Interviewer: A tryptophan sits on a loop in the binding site of our target, the [ribosomal protein bS18]-alanine N-acetyltransferase from Burkholderiales.

The target reads: MDLTLITPHYGRLGFADVDSILTIEERVYAHPWTRGNFTDSFSSGYEAFGFRGAEQDLFAYFVVMHILDELHLLNFAVDLPYQGQGYAKLLMDKLFTYAQEHASASILLEVRRSNVRAISVYEGAGFAAIGVRKGYYPAHDNQREDAIVMRRIC

The starting 86-residue minibinder reads: QDDDDDDDPDDEEEEEARRALFKLLSKIAKELYRMIESLEKYLKDSGDVDGEEAEELREIIEILEKLLRELATEATRYHRAQHNLV

The predicted pose of the binder on its target:
Amino acid sequence: MDLTLITPHYGRLGFADVDSILTIEERVYAHPWTRGNFTDSFSSGYEAFGFRGAEQDLFAYFVVMHILDELHLLNFAVDLPYQGQGYAKLLMDKLFTYAQEHASASILLEVRRSNVRAISVYEGAGFAAIGVRKGYYPAHDNQREDAIVMRRIC
Amino acid sequence: QDDDDDDDPDDEEEEEARRALFKLLSKIAKELYRMIESLEKYLKDSGDVDGEEAEELREIIEILEKLLRELATEATRYHRAQHNLV
């Protein structure tokens, strides 16, 4: 049974959460970040936050890092059983609150040109496309895919 | 070392090089951040320091900020950003 209407517990994530994060990564991404990507992120001072359910199961998270007054969004995920229930919007509201509390002037991200769903959601949330990074992402057959750079002014 | 199912013999070596570059750039960016903070604190603690010296320090801060932005942005290429917003 889907758990619509549960009240998520929002909190900071760290090294102790990497196994839980990787489990979600493997379910929701074709090219998940590696364990090294997450441990290197935490060692470098990047921050992660997420939602847990009533049984303390992690089910959504984002990873950010600061570059001066810019907040860079590097990863944003909602676990399969919790998709389609509005949790992405709730977590994005947490991201916006975090940016405000840290006096960020803007939030920036890169997204695959082909990820039309994510681009549409970010546009609806106030992000605008501001550039292209050619060949940023690997694709099949030794091809590359462009990234759209998007920015939200805070 | 070359047993990755992505099947390019250079993939593991390339990934190790990208990881090493990420760590180096991140370390340099962290030091630049500390330098910027130190200079900004000096200017703040000296009050409204008038004159040519304060202007020169602010110009140095701007140079360090530009370098920090370039290095930190390059470091993010190690983490190809991902989004699942369903």

How does the binder meet it?

Designer: Two helices lie against the target, and the binder's C-terminal tail runs past that tryptophan, W33, to pair with a target strand. Every structure and outcome here is computed, not measured.

Interviewer: Binder F22 rests on target D40, S44 and Y46, while binder N84 touches target Y29, F76 and Q83. Does F22H+N84Y make a better or worse binder?

Designer: A predicted worse one, so the start remains the incumbent. Y84 keeps the backbone bonds and reaches target V28, but H22 trades its packing for a hydrogen bond to target Y46. Either substitution could be responsible.

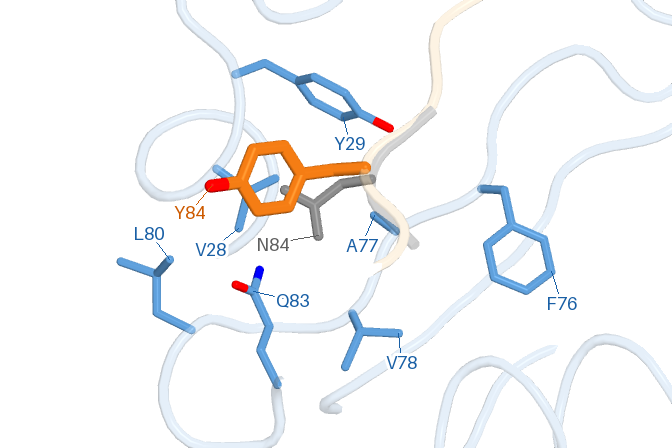
N84Y near target V28, Y29 and Q83, with the old side chain gray, the new one orange and target residues blue. Here and below, any dashes link polar atoms that lie close in one sampled model; the text goes by what most predictions agree on, which may be fewer bonds.

Interviewer: Binder L85 sits among target F76, A118, V121 and Y122. Does L85P raise, lower or preserve binding?

Designer: It raises predicted binding and becomes the incumbent. Proline touches the same residues, so its ring may help by stiffening the tail.

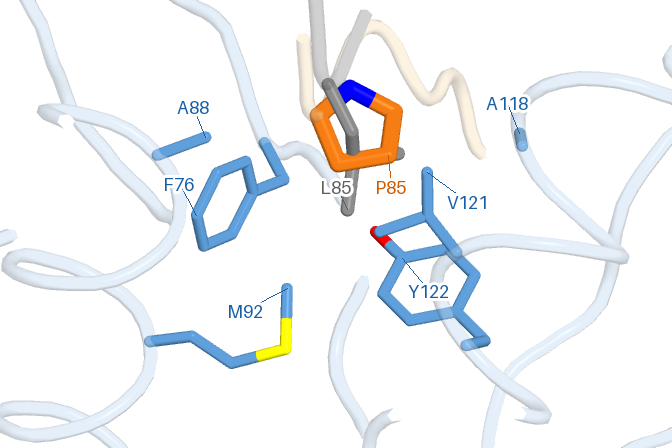
L85P among target F76, A118, V121 and Y122.

Interviewer: Binder L68 touches the target's own L68, and binder Y78 hydrogen-bonds to target N37 and D40. Can L68F+Y78D out-bind the incumbent?

Designer: No, it is predicted to fall short. F68 adds target I67, but D78 has no lasting contact. Losing the tyrosine and putting a negative charge near target D40 may be the cost.

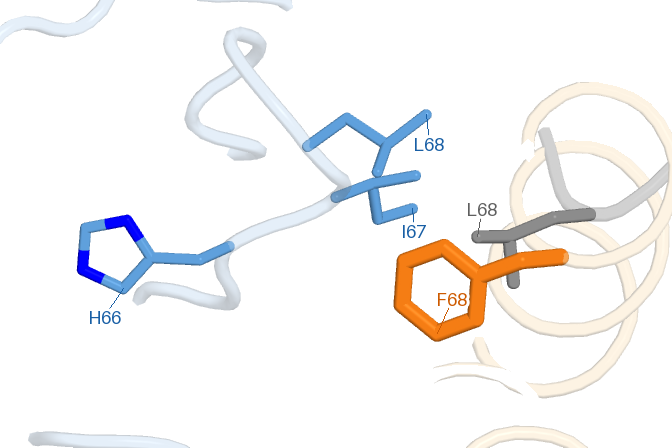
L68F beside target I67 and L68.

Interviewer: Binder R19 forms a salt bridge with target D40, and binder N84 bonds to the backbone of target V28. Which way does R19N+N84V push binding?

Designer: Sharply downward in the prediction. N19 bonds to target N37 instead, and V84 loses the V28 bond. Both polar losses may matter.

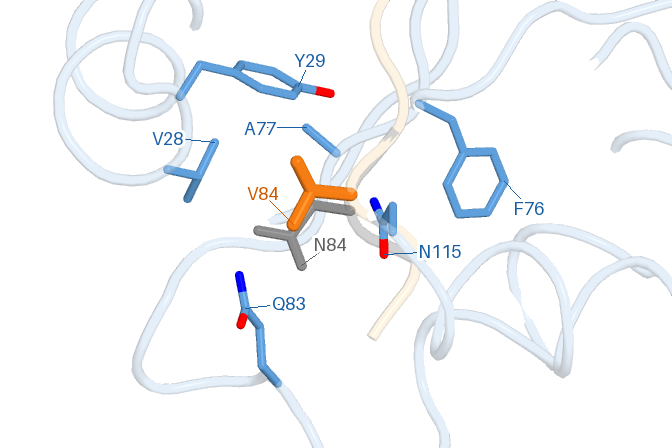
N84V near target V28, Y29 and F76.

Interviewer: Binder Q82 lies against target Y29 and W33, and with binder N84 pairs with the backbone of target L74 and F76. Is Q82L+N84F an improvement or a regression?

Designer: A large predicted regression. L82 only grazes the target, and F84 shifts to target R117 and A118. The strand pairing disappears, suggesting that the tail is displaced.

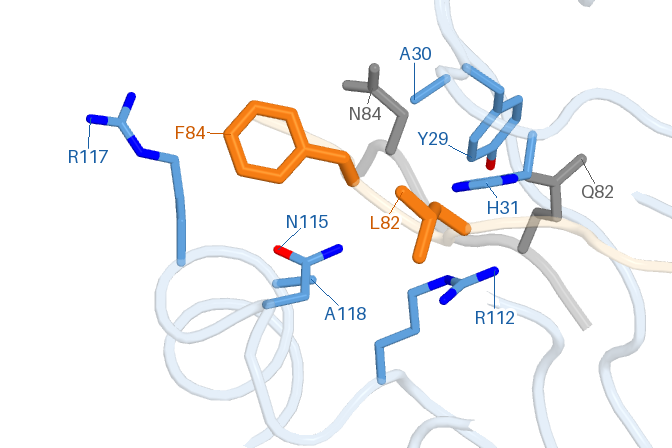
Q82L+N84F with target Y29, H31, R117 and A118.

Interviewer: Binder R19 pairs with target D40, T73 brushes target R133, and V86 touches target Q83 and R117. Would you expect R19K+T73A+V86D to loosen the hold?

Designer: Yes, the modelled hold loosens. K19 keeps the salt bridge with less packing, A73 stays marginal, and D86 gains a salt bridge to target R117. The contacts single out no cause.

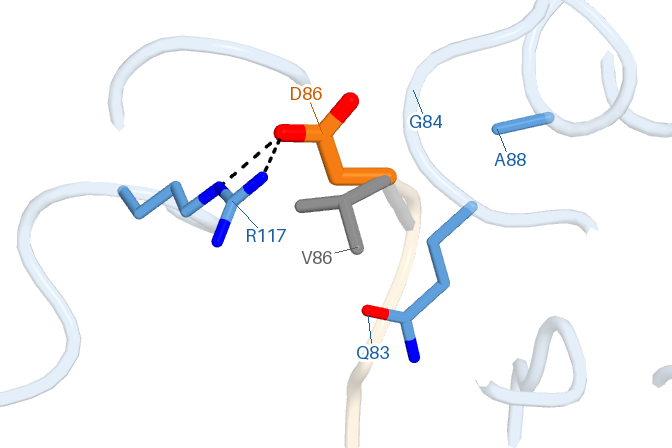
V86D near target Q83, G84 and R117.

Interviewer: Binder A29 has no stable contact, A81 touches target L74, E110 and Y137, and Q82's partners include target E25. Is A29M+A81P+Q82K better or worse?

Designer: Better in the prediction, and all three carry forward. M29 reaches target I67, P81 lies against target Y136 and Y137, and K82 loses E25 but keeps the strand pairing. Extra packing and a stiffer tail may both contribute.

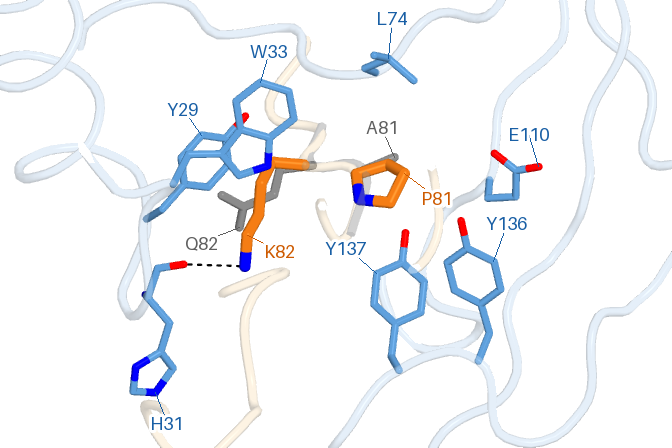
Q82K and A81P with target Y29, W33, Y136 and Y137.

Interviewer: Binder V86 still touches target Q83 and R117. Does V86D alone raise, lower or preserve binding?

Designer: It preserves predicted binding, and the incumbent stays. The salt bridge to target R117 returns, perhaps too exposed to water to count for much.

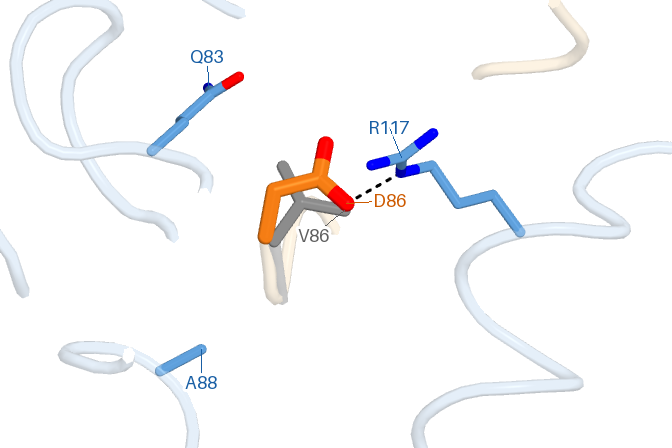
V86D beside target Q83 and R117.

Interviewer: Binder A75 makes no consistent contact. Can A75W out-bind the incumbent?

Designer: No, its computed binding is weaker. The tryptophan reaches target Y46, M65 and L74, but binder H79 loses target N37. The bulk probably disturbs an existing fit.

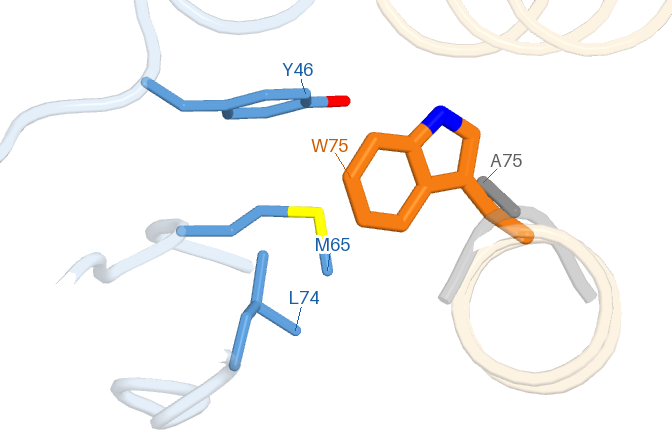
A75W against target Y46, M65 and L74.

Interviewer: Binder L68 and A72 both touch target I67, and the leucine also meets target L68. Which way does L68E+A72M push binding?

Designer: Far downward in the model. E68 loses target I67, while M72 adds target M65 and H72. A charge on this hydrophobic patch, crowding, or both could explain it.

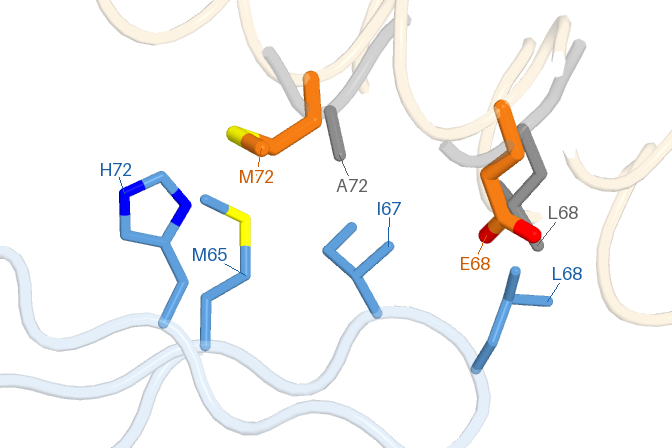
A72M and L68E with target M65, I67, L68 and H72.

Interviewer: Binder M29 touches target I67, and binder H79 hydrogen-bonds to target W33, N37 and S41. Is M29Y+H79N an improvement or a regression?

Designer: A large predicted regression. The binder's Y29 trades that packing for a bond to the backbone of target H66, and N79 keeps only the S41 hydrogen bond. Several N-terminal contacts also vanish, so the damage may be spread out.

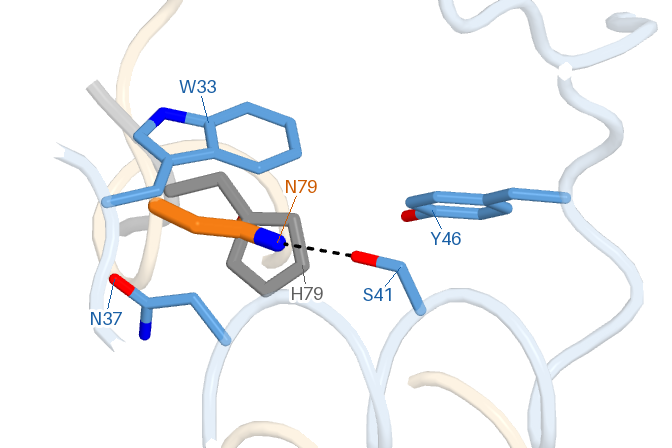
H79N among target W33, N37 and S41.

Interviewer: Binder D8 skims target A139, H140 and D141, and binder Y33 bonds to the backbone of target L68. Would D8P+Y33Q loosen the hold?

Designer: No, the predicted hold tightens, making this design the incumbent. P8 settles on target P138 and A139, while Q33 loses its bond. Proline may steady the loop and remove a charge near target D141, though neither substitution is isolated.

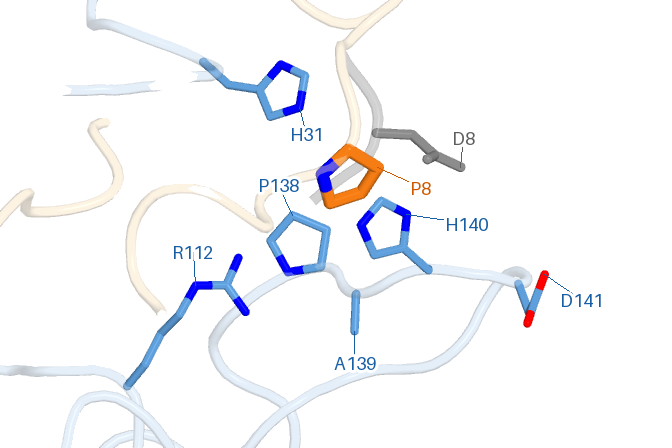
D8P near target P138, A139 and D141.

Interviewer: Binder R69 forms salt bridges with target D69 and E70. Binder R77 touches target Y136, near the like-charged R144, and binder R80 meets target W33 and P138. Is R69Y+R77E+R80H better or worse?

Designer: Worse, by prediction. H80 gains contacts with target Y136 and Y137, but Y69 forfeits the salt bridges and E77 hardly reaches the target. Those losses may outweigh relieving the repulsion.

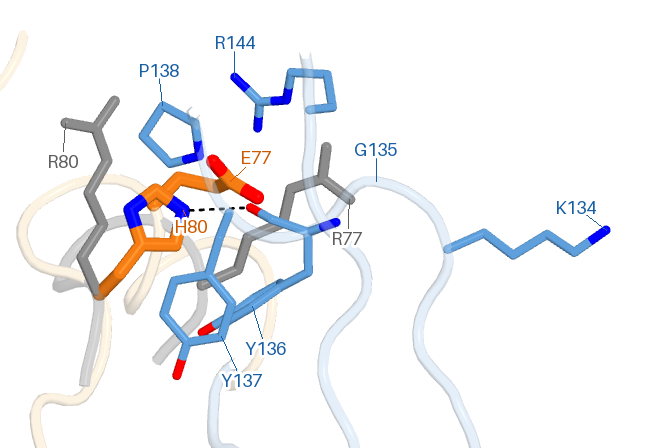
R80H and R77E near target Y136, Y137, P138 and R144.

Interviewer: Binder P85 nestles among target F76, A118, V121 and Y122. Does P85Y raise, lower or preserve binding?

Designer: It lowers predicted binding. Tyrosine gains target R117 but loses Y122. Since leucine also trails proline, this pocket seems to prefer something compact and rigid.

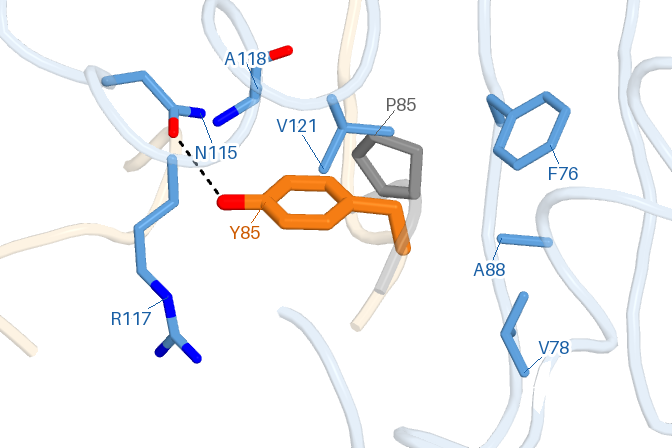
P85Y with target F76, R117, A118 and V121.

Interviewer: Binder K30 bonds to target S44, P81 touches target L74, Y136 and Y137, and K82 pairs with the target strand. Can K30M+P81I+K82M out-bind the incumbent?

Designer: No, it is predicted to fall far short. M30 loses contact, and I81 and M82 only brush the target. As in the design carrying Q82L, a hydrophobic residue at 82 accompanies lost strand pairing, though other substitutions cloud both cases.

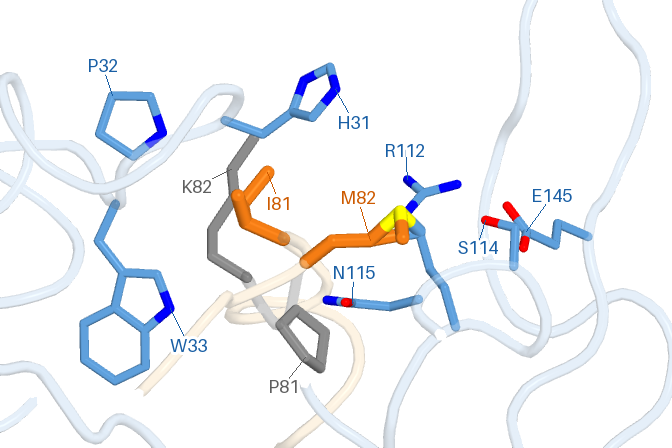
K82M and P81I near target H31, W33 and R112, with the old binder overlaid on the new pose.

Interviewer: Binder D4 touches target N115. Which way does D4E push binding?

Designer: Nowhere, in the prediction, so D4 stays. Glutamate just grazes target N115 and R117, suggesting that the original contact matters little.

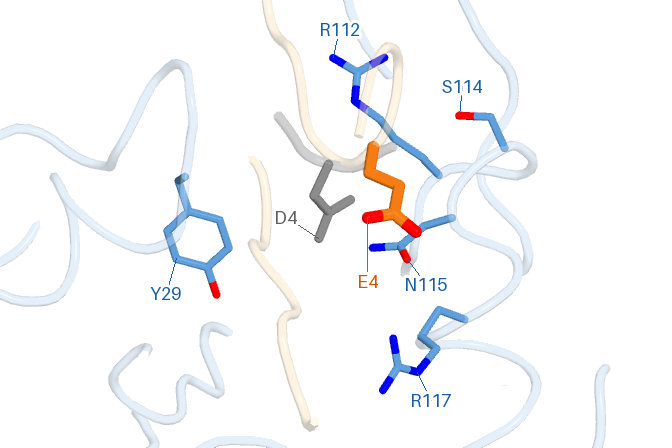
D4E near target N115 and R117.

Interviewer: Binder R19 pairs with target D40, and V86 touches target Q83 and R117. Binder H83 sits among target L73, L109, V111 and Y122, hydrogen-bonding to Y122 and the E110 backbone. Is R19A+H83N+V86L an improvement or a regression?

Designer: A large predicted regression. L86 keeps its neighbours, but A19 loses the salt bridge, and N83 retains only the E110 bond and some Y122 packing. An underfilled pocket and the missing charge are both plausible causes.

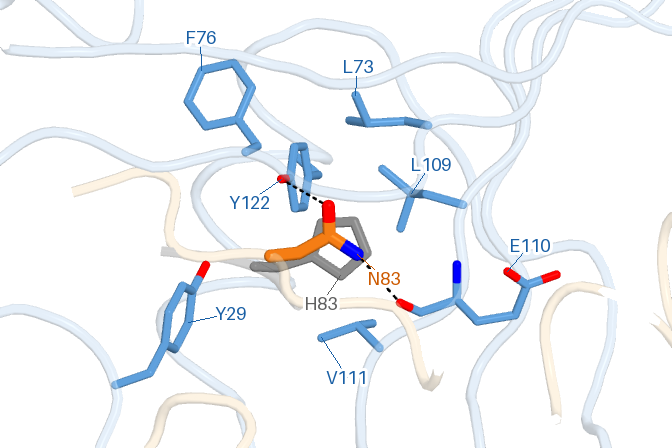
H83N among target L73, L109, E110, V111 and Y122.

Interviewer: Binder R19 touches target G36 as well as pairing with D40. Would R19K alone loosen the hold?

Designer: Yes, the computed hold loosens. Lysine scarcely reaches target D40, and binder K23 loses its salt bridge there too. Arginine's reach and broad charged tip probably fit better, which may also explain the earlier design containing R19K.

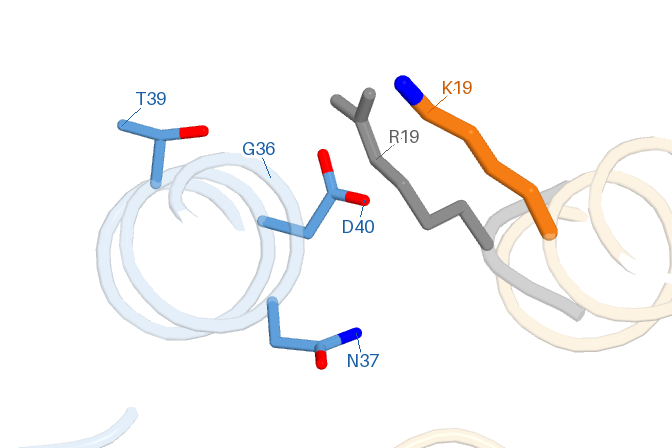
R19K near target G36 and D40.

Interviewer: Binder D4 still rests on target N115. Does D4G make a better or worse binder?

Designer: Neither; predicted binding is comparable, and the incumbent stays. Glycine only skims target R112, S114 and N115, so this side chain seems dispensable.

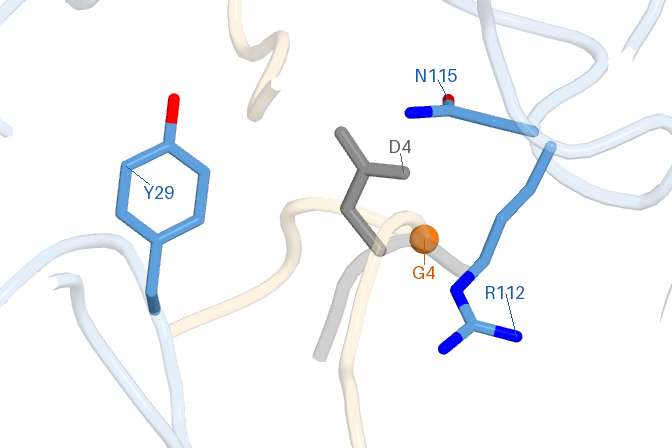
D4G near target R112 and N115.

Interviewer: Which design is best overall?

Designer: The one carrying D8P+A29M+Y33Q+A81P+Q82K+L85P. It is predicted to bind far better than the start, with a confidently modelled interface.

Its sequence is: QDDDDDDPPDDEEEEEARRALFKLLSKIMKELQRMIESLEKYLKDSGDVDGEEAEELREIIEILEKLLRELATEATRYHRPKHNPV

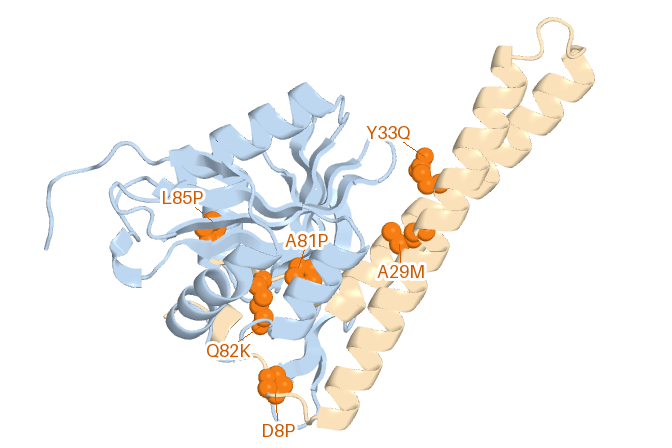
The final complex, with the target pale blue, the binder pale orange and side chains that differ from the start as orange spheres.

Interviewer: What does this target want from a binder?

Designer: The predictions favor a tail that keeps its backbone pairing with target L74 and F76. That goes with proline at binder 81, long polar lysine or glutamine at 82, histidine filling the pocket at 83 and asparagine at 84. Proline at 85 has the clearest support, because it is tested alone.

On the binder's helices, they favor arginine at 19 facing target D40 and a small residue at 75. Evidence from combined substitutions also supports histidine at 79, arginine at 69, and nonpolar residues at 29, 68 and 72 around target I67, along with proline at 8 in the N-terminal loop. Binder positions 4 and 86 tolerate the changes tried alone.

The predictions disfavor bulky aromatics at 75 and 85, lysine at 19 and, less certainly, hydrophobic replacements at 82 and 84. An added contact seems worth little when it disturbs those already in place.